Scientist: A phenylalanine on a target helix sits amid methionines and charged residues at this site. The target is a DUF1428 domain-containing protein from Marinovum sp.

Target sequence: MYIEGLVIPVKKDRLEDYRIWAERLAQVFLDHGATRVVESVGHGLEQGKLTSFPRAVMLEDDEVAVFSWMEFPDKETRDTGMTAAFEDPRMGNTDDMPMDGKRIIFGGFETLVDRS

Starting minibinder: SPADRRALERLLEAIRRRYRRRPSADLADLESRAEASLAAIDDGIENDAVLHEIYSIRFQFMN

How do they meet?

Colleague: All structures and binding effects here are predicted, not measured. That phenylalanine is the target's Phe86, which, along with its Phe106, faces the binder's third helix. The binder's first helix reaches target Thr83 and Glu87, and its second reaches target Lys102.

Scientist: With that as the parent sequence, the first trial changes binder Asp4 to Leu, Leu51 to Val and Phe59 to Tyr. What happens?

Colleague: Asp4 hydrogen-bonds to target Thr83, Leu51 touches target Asp79, and Phe59 nestles among target Leu6, Phe86, Ile104 and Phe106. Predicted binding is reduced. Leu4 touches without hydrogen bonding, Val51 loses contact, and Tyr59 keeps only Phe106. Its hydroxyl may suit this greasy patch poorly.

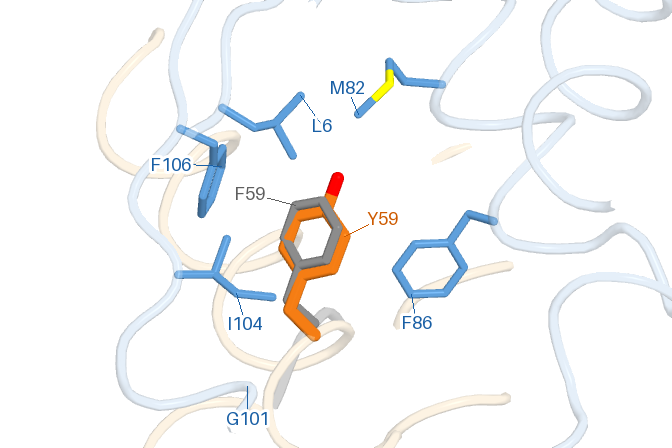
Phe59 to Tyr, old side chain gray and new orange, with target residues including Phe86, Ile104 and Phe106 in blue. Throughout, dashed lines are the polar contacts of just the one model drawn; some don't hold up in repeat predictions, and the text doesn't count them.

Scientist: What about Ala7 to Lys, Arg10 to Tyr, Asp26 to Tyr and Asn63 to Gln?

Colleague: Ala7 touches target Glu87, Arg10 and Asp26 form salt bridges with target Glu87 and Lys102, and terminal Asn63 meets target Asp100 and Gly101. These mutations are predicted to destabilize the complex greatly. No reliable placement emerges, though removing both charge pairs plausibly contributes.

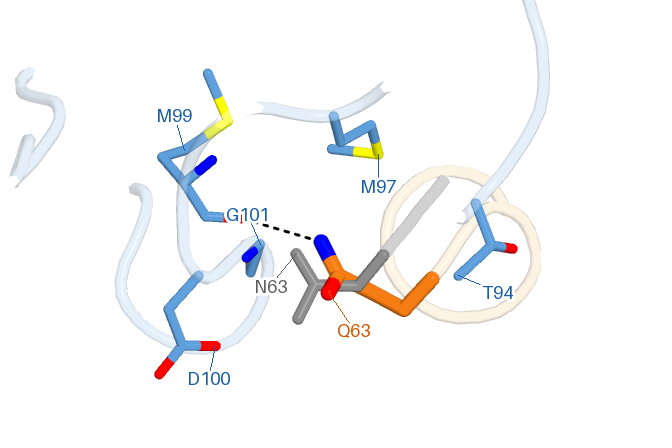
Asn63 to Gln, with target Met99, Asp100 and Gly101.

Scientist: And Tyr55 to Arg, Arg58 to Met and Gln60 to Glu, along the third helix?

Colleague: Tyr55 lies against target Met82, Phe86 and Phe106, Arg58 meets target Phe86 and Glu87, and Gln60 touches target Lys102. The variant is predicted to bind far worse. Met58 loses the Glu87 bridge, while Glu60 keeps its contact. Arg55 retains its neighbors and pairs with target Asp79, but approaches target Arg78. Repulsion and the missing aromatic ring are likely costs.

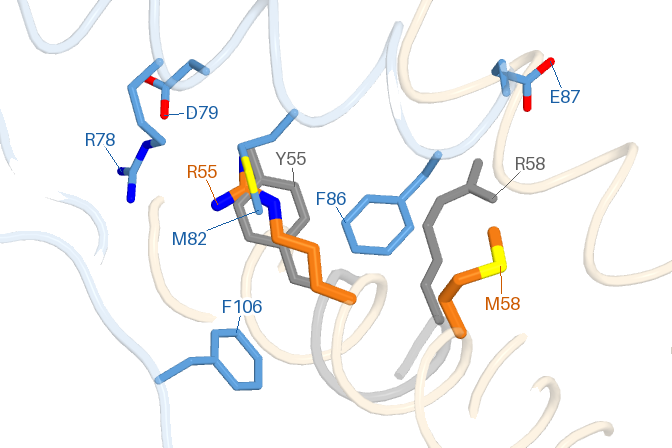
Tyr55 to Arg and Arg58 to Met, with target Arg78, Asp79, Phe86 and Glu87.

Scientist: How do Leu51 to Val, Ser56 to Gly and Asn63 to Tyr fare?

Colleague: Leu51 and Ser56 rest against target Asp79 and Phe106, and Asn63 hydrogen-bonds to the target's Gly101 backbone. Predicted binding is sharply reduced. The binder's position is uncertain, so I can only suggest that glycine loosens the helix or tyrosine crowds its end.

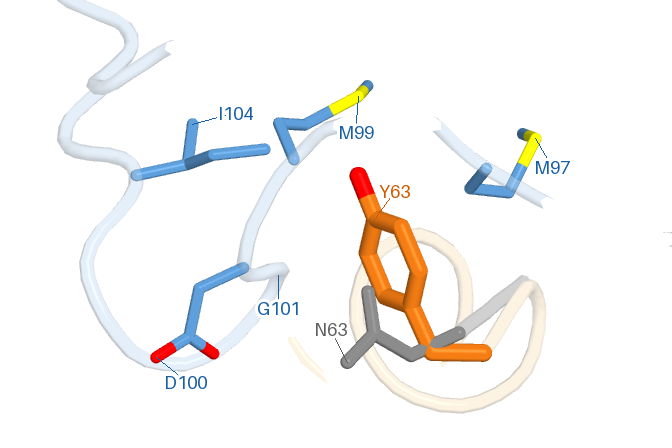
Asn63 to Tyr, with target Met97, Asp100 and Gly101.

Scientist: What follows from Ala3 to Ser, Arg10 to Met and Met62 to Lys?

Colleague: Ala3 grazes target Thr83, Arg10 pairs with target Glu87, and Met62 sits among target Trp21, Phe86, Met91 and Met97. This design is predicted to bind worse. The binder shifts, Met10 loses contact, and Lys62 lies by target Thr94, Asp95 and Met97, probably because its charge disfavors the hydrophobic pocket.

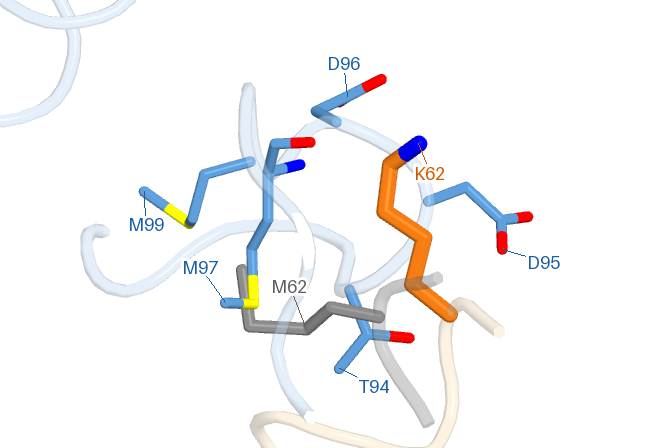
Met62 to Lys, with the old binder overlaid on the new pose beside target Thr94, Asp95 and Met97.

Scientist: Suppose Ile54 to Val accompanies Tyr55 to Arg and Gln60 to Glu?

Colleague: Ile54 has no lasting target contact, Tyr55 covers target Met82, Phe86 and Phe106, and Gln60 meets target Lys102. The combination is predicted to destabilize the complex severely. Its geometry is unresolved, but losing the ring at binder position 55 is again a suspect.

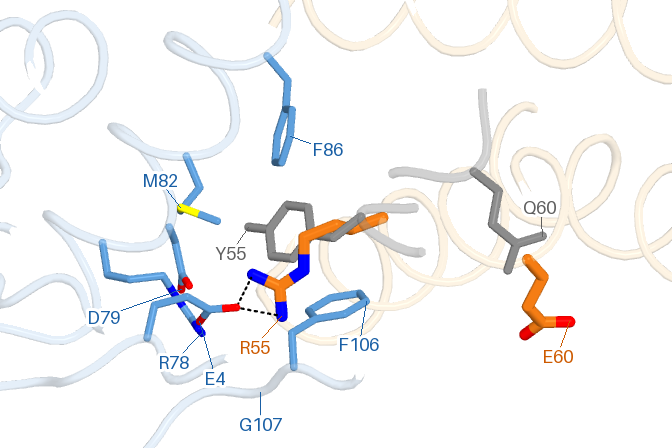
Tyr55 to Arg and Gln60 to Glu, with target Arg78, Met82, Phe86 and Phe106.

Scientist: What of Leu51 to Val, Ser56 to Val, Arg58 to Glu and Asn63 to Gly?

Colleague: On the target, the first two touch Asp79 and Phe106, the arginine bridges to Glu87, and the asparagine bonds to Gly101. Predicted binding is reduced. Val56 keeps its contact, but Val51 falls short, Glu58 retains only target Phe86, and Gly63 merely skims the surface. Several small losses may add up.

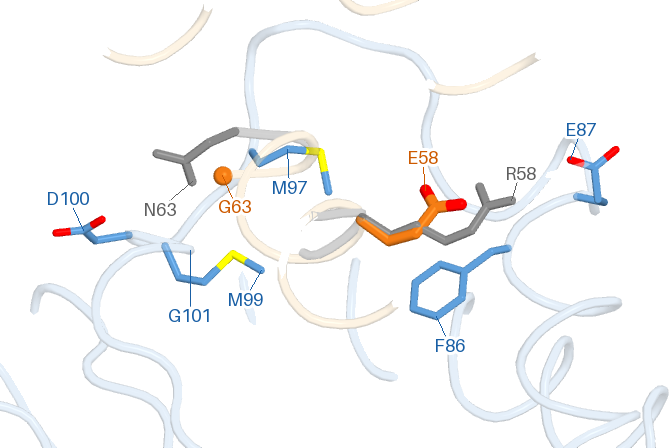
Asn63 to Gly and Arg58 to Glu, with target Phe86, Glu87, Asp100 and Gly101.

Scientist: And Ala7 to Phe, Leu51 to Glu and Met62 to Phe?

Colleague: Ala7 adjoins target Glu87, Leu51 adjoins target Asp79, and Met62 fills the hydrophobic pocket. The variant is predicted to bind much worse. Without a dependable arrangement, crowding by the rings and repulsion between Glu51 and target Asp79 remain guesses.

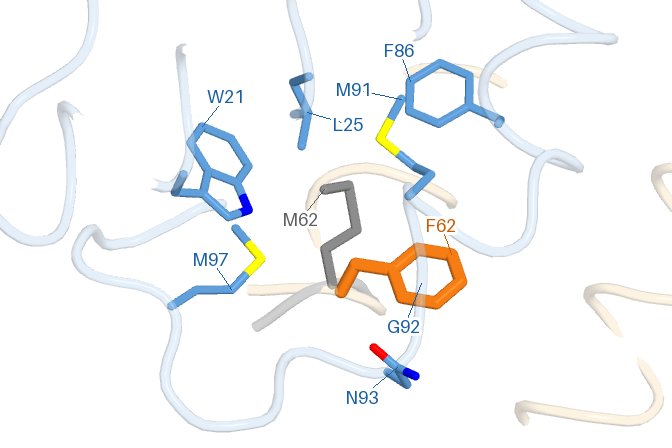
Met62 to Phe, overlaid on the earlier design's pose, with target Trp21, Phe86, Met91 and Met97.

Scientist: How about Leu51 to Phe, Phe59 to Tyr and Met62 to Leu?

Colleague: Leu51 touches target Asp79, while Phe59 and Met62 flank target Phe86. The set is predicted to destabilize the complex, so the starting design remains the parent sequence. Phe51 finds no stable partner, Tyr59 loses target Ile104, and Leu62 keeps only target Met91. Shape appears to matter alongside hydrophobicity.

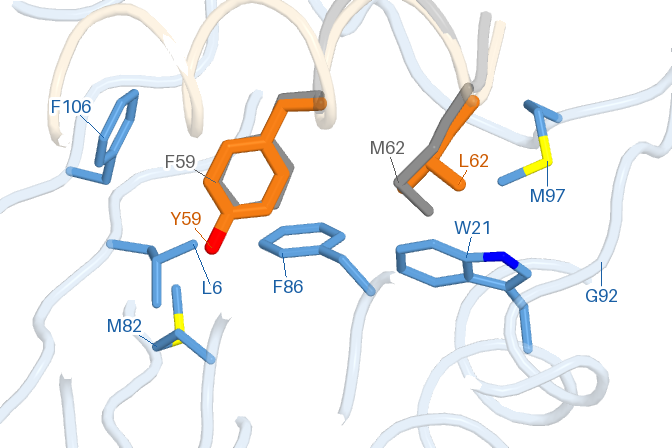
Phe59 to Tyr and Met62 to Leu, with target Trp21, Phe86, Met97 and Phe106.

Scientist: What about Pro2 to Glu, Tyr55 to Trp, Arg58 to Gln and Gln60 to Glu?

Colleague: Pro2 has no regular partner, Tyr55 covers target Met82, Phe86 and Phe106, Arg58 meets target Phe86 and Glu87, and Gln60 touches target Lys102. Predicted binding is improved, and all four mutations enter the parent sequence. Trp55 keeps tyrosine's neighbors, adds target Arg78 and Asp79, and hydrogen-bonds to target Thr83. Glu2 stays free, Glu60 keeps its contact, and Gln58 gives up the salt bridge. The larger ring may explain the gain, though no variant isolates it.

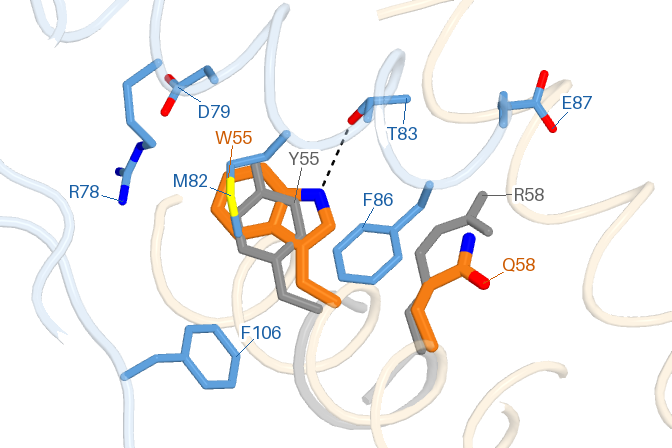
Tyr55 to Trp and Arg58 to Gln, with target Arg78, Asp79, Thr83 and Phe86.

Scientist: From there, what do Arg10 to His, Arg18 to Lys, Asp26 to Gly and Glu60 to Lys do?

Colleague: Arg10 bridges to target Glu87, Arg18 brushes target Asn93, and Asp26 and Glu60 meet target Lys102. Predicted binding is greatly reduced. His10 hydrogen-bonds to Glu87, Lys18 and Gly26 lack partners, and Lys60 makes only glancing contact. Lost salt bridges and positive charge near target Lys102 probably hurt.

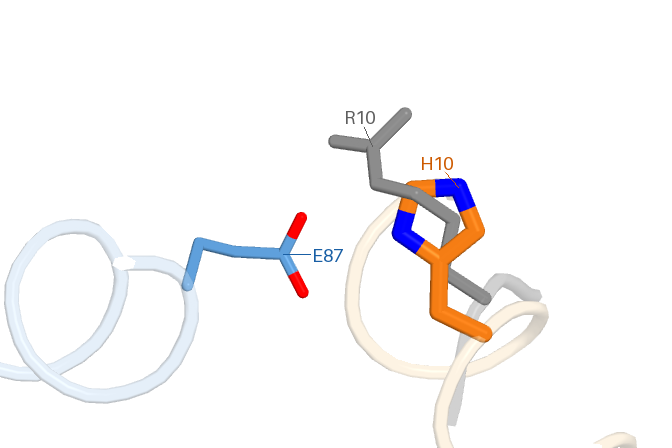
Arg10 to His, with target Glu87.

Scientist: And Ala7 to Ile, Arg18 to Lys, Phe61 to Ile and Met62 to Leu?

Colleague: Ala7 touches target Glu87, Arg18 and Phe61 graze target Asn93, and Met62 meets target Trp21, Phe86 and Met91. This variant is predicted to bind worse. Ile7 adds target Phe86, Lys18 and Ile61 sit free, and Leu62 reaches only target Met97. Binder Trp55 loses its newly acquired contacts, perhaps because added bulk on the first helix changes the fit.

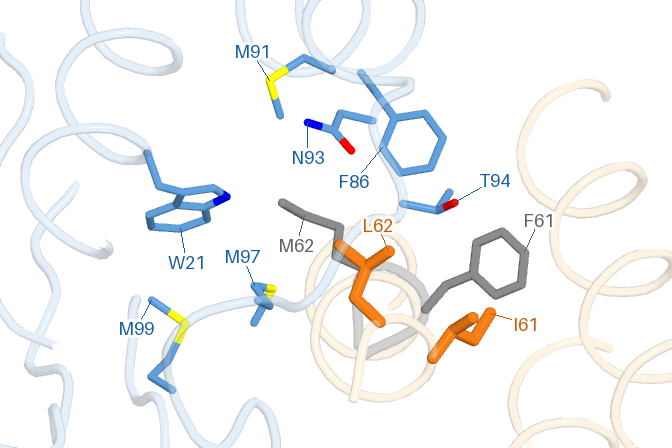
Met62 to Leu and Phe61 to Ile, with target Trp21, Met91, Asn93 and Met97.

Scientist: What happens with Ala3 to Val, Asp48 to Asn and Phe59 to Lys?

Colleague: Ala3 skims target Thr83, Asp48 pairs with target Lys75 near target Asp79, and Phe59 contacts target Phe86, Ile104 and Phe106. The mutations are predicted to destabilize the complex strongly. No trustworthy pose results, but burying lysine's charge and removing a salt bridge could both be costly.

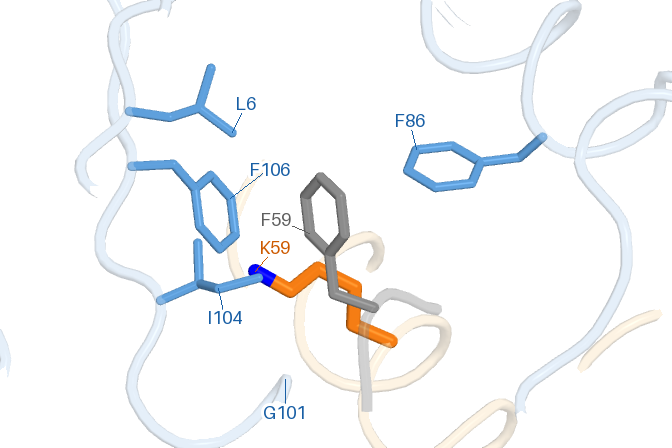
Phe59 to Lys, with target Phe86, Ile104 and Phe106.

Scientist: How does the trial of Ala7 to Arg, Leu51 to Lys and Phe61 to Asn go?

Colleague: The originals touch the target's Glu87, Asp79 and, faintly, Asn93. The design is predicted to bind far worse. Yet Arg7 gains a salt bridge to target Glu87 and a hydrogen bond to the target's Phe86 backbone, Lys51 keeps its contact, and Asn61 brushes target Thr94. The contacts don't explain this result.

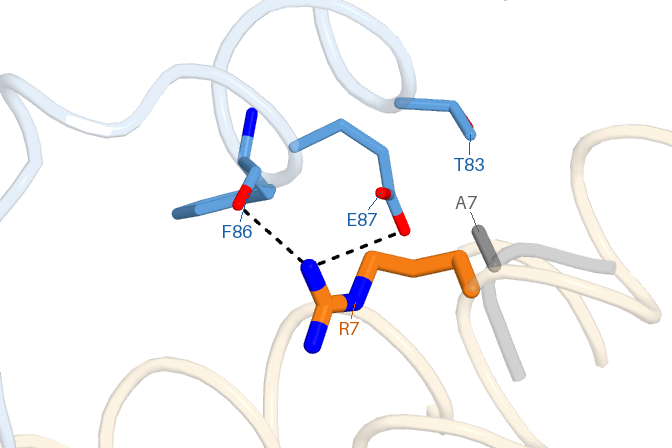
Ala7 to Arg, with target Thr83, Phe86 and Glu87.

Scientist: And Arg18 to Ser, Trp55 to Ile and Phe61 to Gln?

Colleague: Arg18 and Phe61 lightly contact target Asn93, while Trp55 spans the target helix from Arg78 to Phe86. Predicted binding is reduced substantially. Ser18 and Gln61 make little or no contact. Ile55 keeps the hydrophobic neighbors but misses target Arg78, Asp79 and Thr83, suggesting that tryptophan's reach matters.

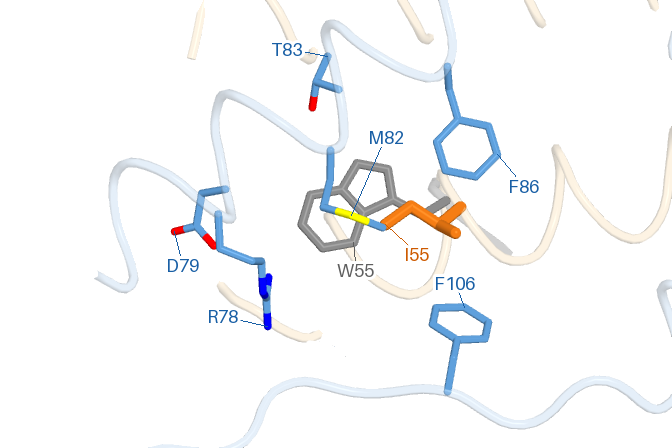
Trp55 to Ile, with target Arg78, Met82, Thr83 and Phe86.

Scientist: What of Ala3 to Leu, Asp4 to Asn and Phe59 to Ile?

Colleague: Ala3 grazes target Thr83, Asp4 hydrogen-bonds to it, and Phe59 meets target Phe86, Ile104 and Phe106. Together these are predicted to stabilize the complex, and all three join the parent sequence. Leu3 rests against target Thr80 and Thr83, Asn4 keeps the hydrogen bond with added packing, and Ile59 trades target Ile104 for Gly101. Binder Met62 regains target Met97. A snugger first helix may help, though the contributions can't be separated.

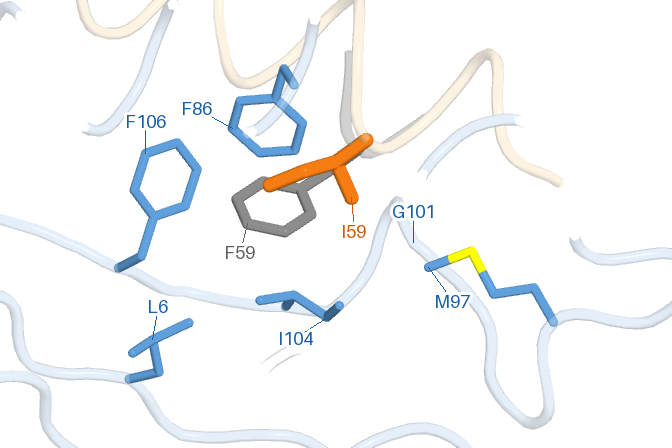
Phe59 to Ile, with target Phe86, Gly101, Ile104 and Phe106.

Scientist: What follows from Asn4 to His, Arg10 to Met, Asp26 to Asn and Met62 to Phe?

Colleague: Asn4 bonds to target Thr83, Arg10 and Asp26 make their salt bridges, and Met62 touches target Phe86, Met91 and Met97. The variant is predicted to bind much worse. His4 adds a bond to the target's Asp79 backbone, but Met10 disengages, Asn26 only hydrogen-bonds to target Lys102, and Phe62 keeps just Met91. Lost charge pairs and poorer packing likely outweigh the addition.

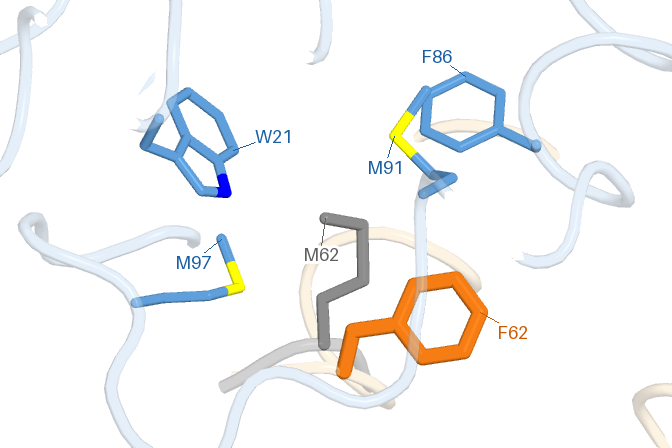
Met62 to Phe, with target Trp21, Phe86, Met91 and Met97.

Scientist: And Arg10 to Gln, Asp26 to Ser and Trp55 to Phe?

Colleague: Arg10 and Asp26 pair with target Glu87 and Lys102, and Trp55 lies along the target helix, bonding to its Thr83. Predicted binding is steeply reduced. Gln10 and Ser26 scarcely reach their partners, and Phe55 retains only target Met82, Phe86 and Phe106. Both the missing bridges and the smaller ring may contribute.

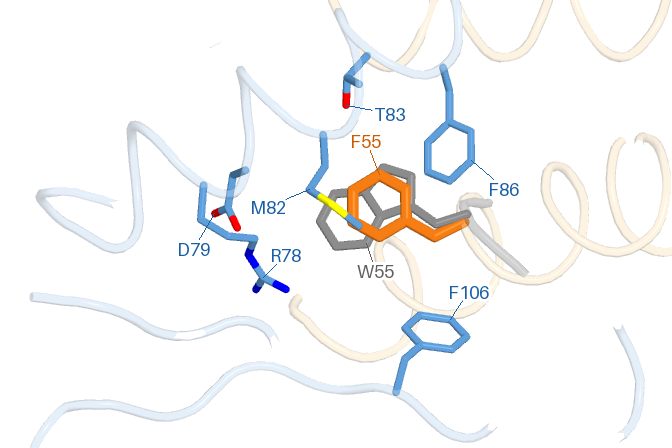
Trp55 to Phe, with target Met82, Thr83, Phe86 and Phe106.

Scientist: Which design comes out best?

Colleague: The one carrying Pro2 to Glu, Ala3 to Leu, Asp4 to Asn, Tyr55 to Trp, Arg58 to Gln, Phe59 to Ile and Gln60 to Glu. It is predicted to bind far better than the start, with a confidently modelled interface.

Its sequence: SELNRRALERLLEAIRRRYRRRPSADLADLESRAEASLAAIDDGIENDAVLHEIWSIQIEFMN

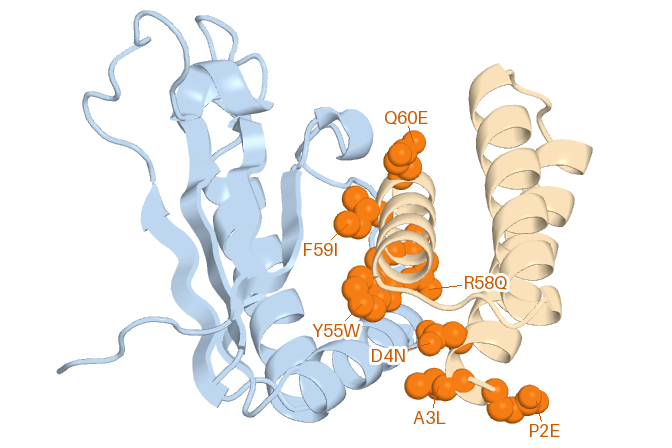
The whole final complex, target pale blue and binder pale orange, with side chains that differ from the start as orange spheres.

Scientist: So what does this target want from a binder?

Colleague: The mutations come in groups, so each preference is an inference. The predictions favor a hydrophobic third-helix face against target Phe86 and Phe106: broad, hydrogen-bonding tryptophan at binder position 55, nonpolar isoleucine or phenylalanine at 59, and flexible methionine at 62.

Around that core, they favor binder Leu3 and Asn4 against target Thr83, and binder Arg10 and Asp26 paired with target Glu87 and Lys102. They also favor keeping the binder's small Ala7, its Leu51, and its Asn63, which hydrogen-bonds to the target backbone. The salt bridge from binder position 58 appears dispensable.

They disfavor positive charge at binder positions 55, 59 or 62, smaller side chains at 55, a hydroxyl at 59, leucine or phenylalanine at 62, and loss of the charges at 10 and 26.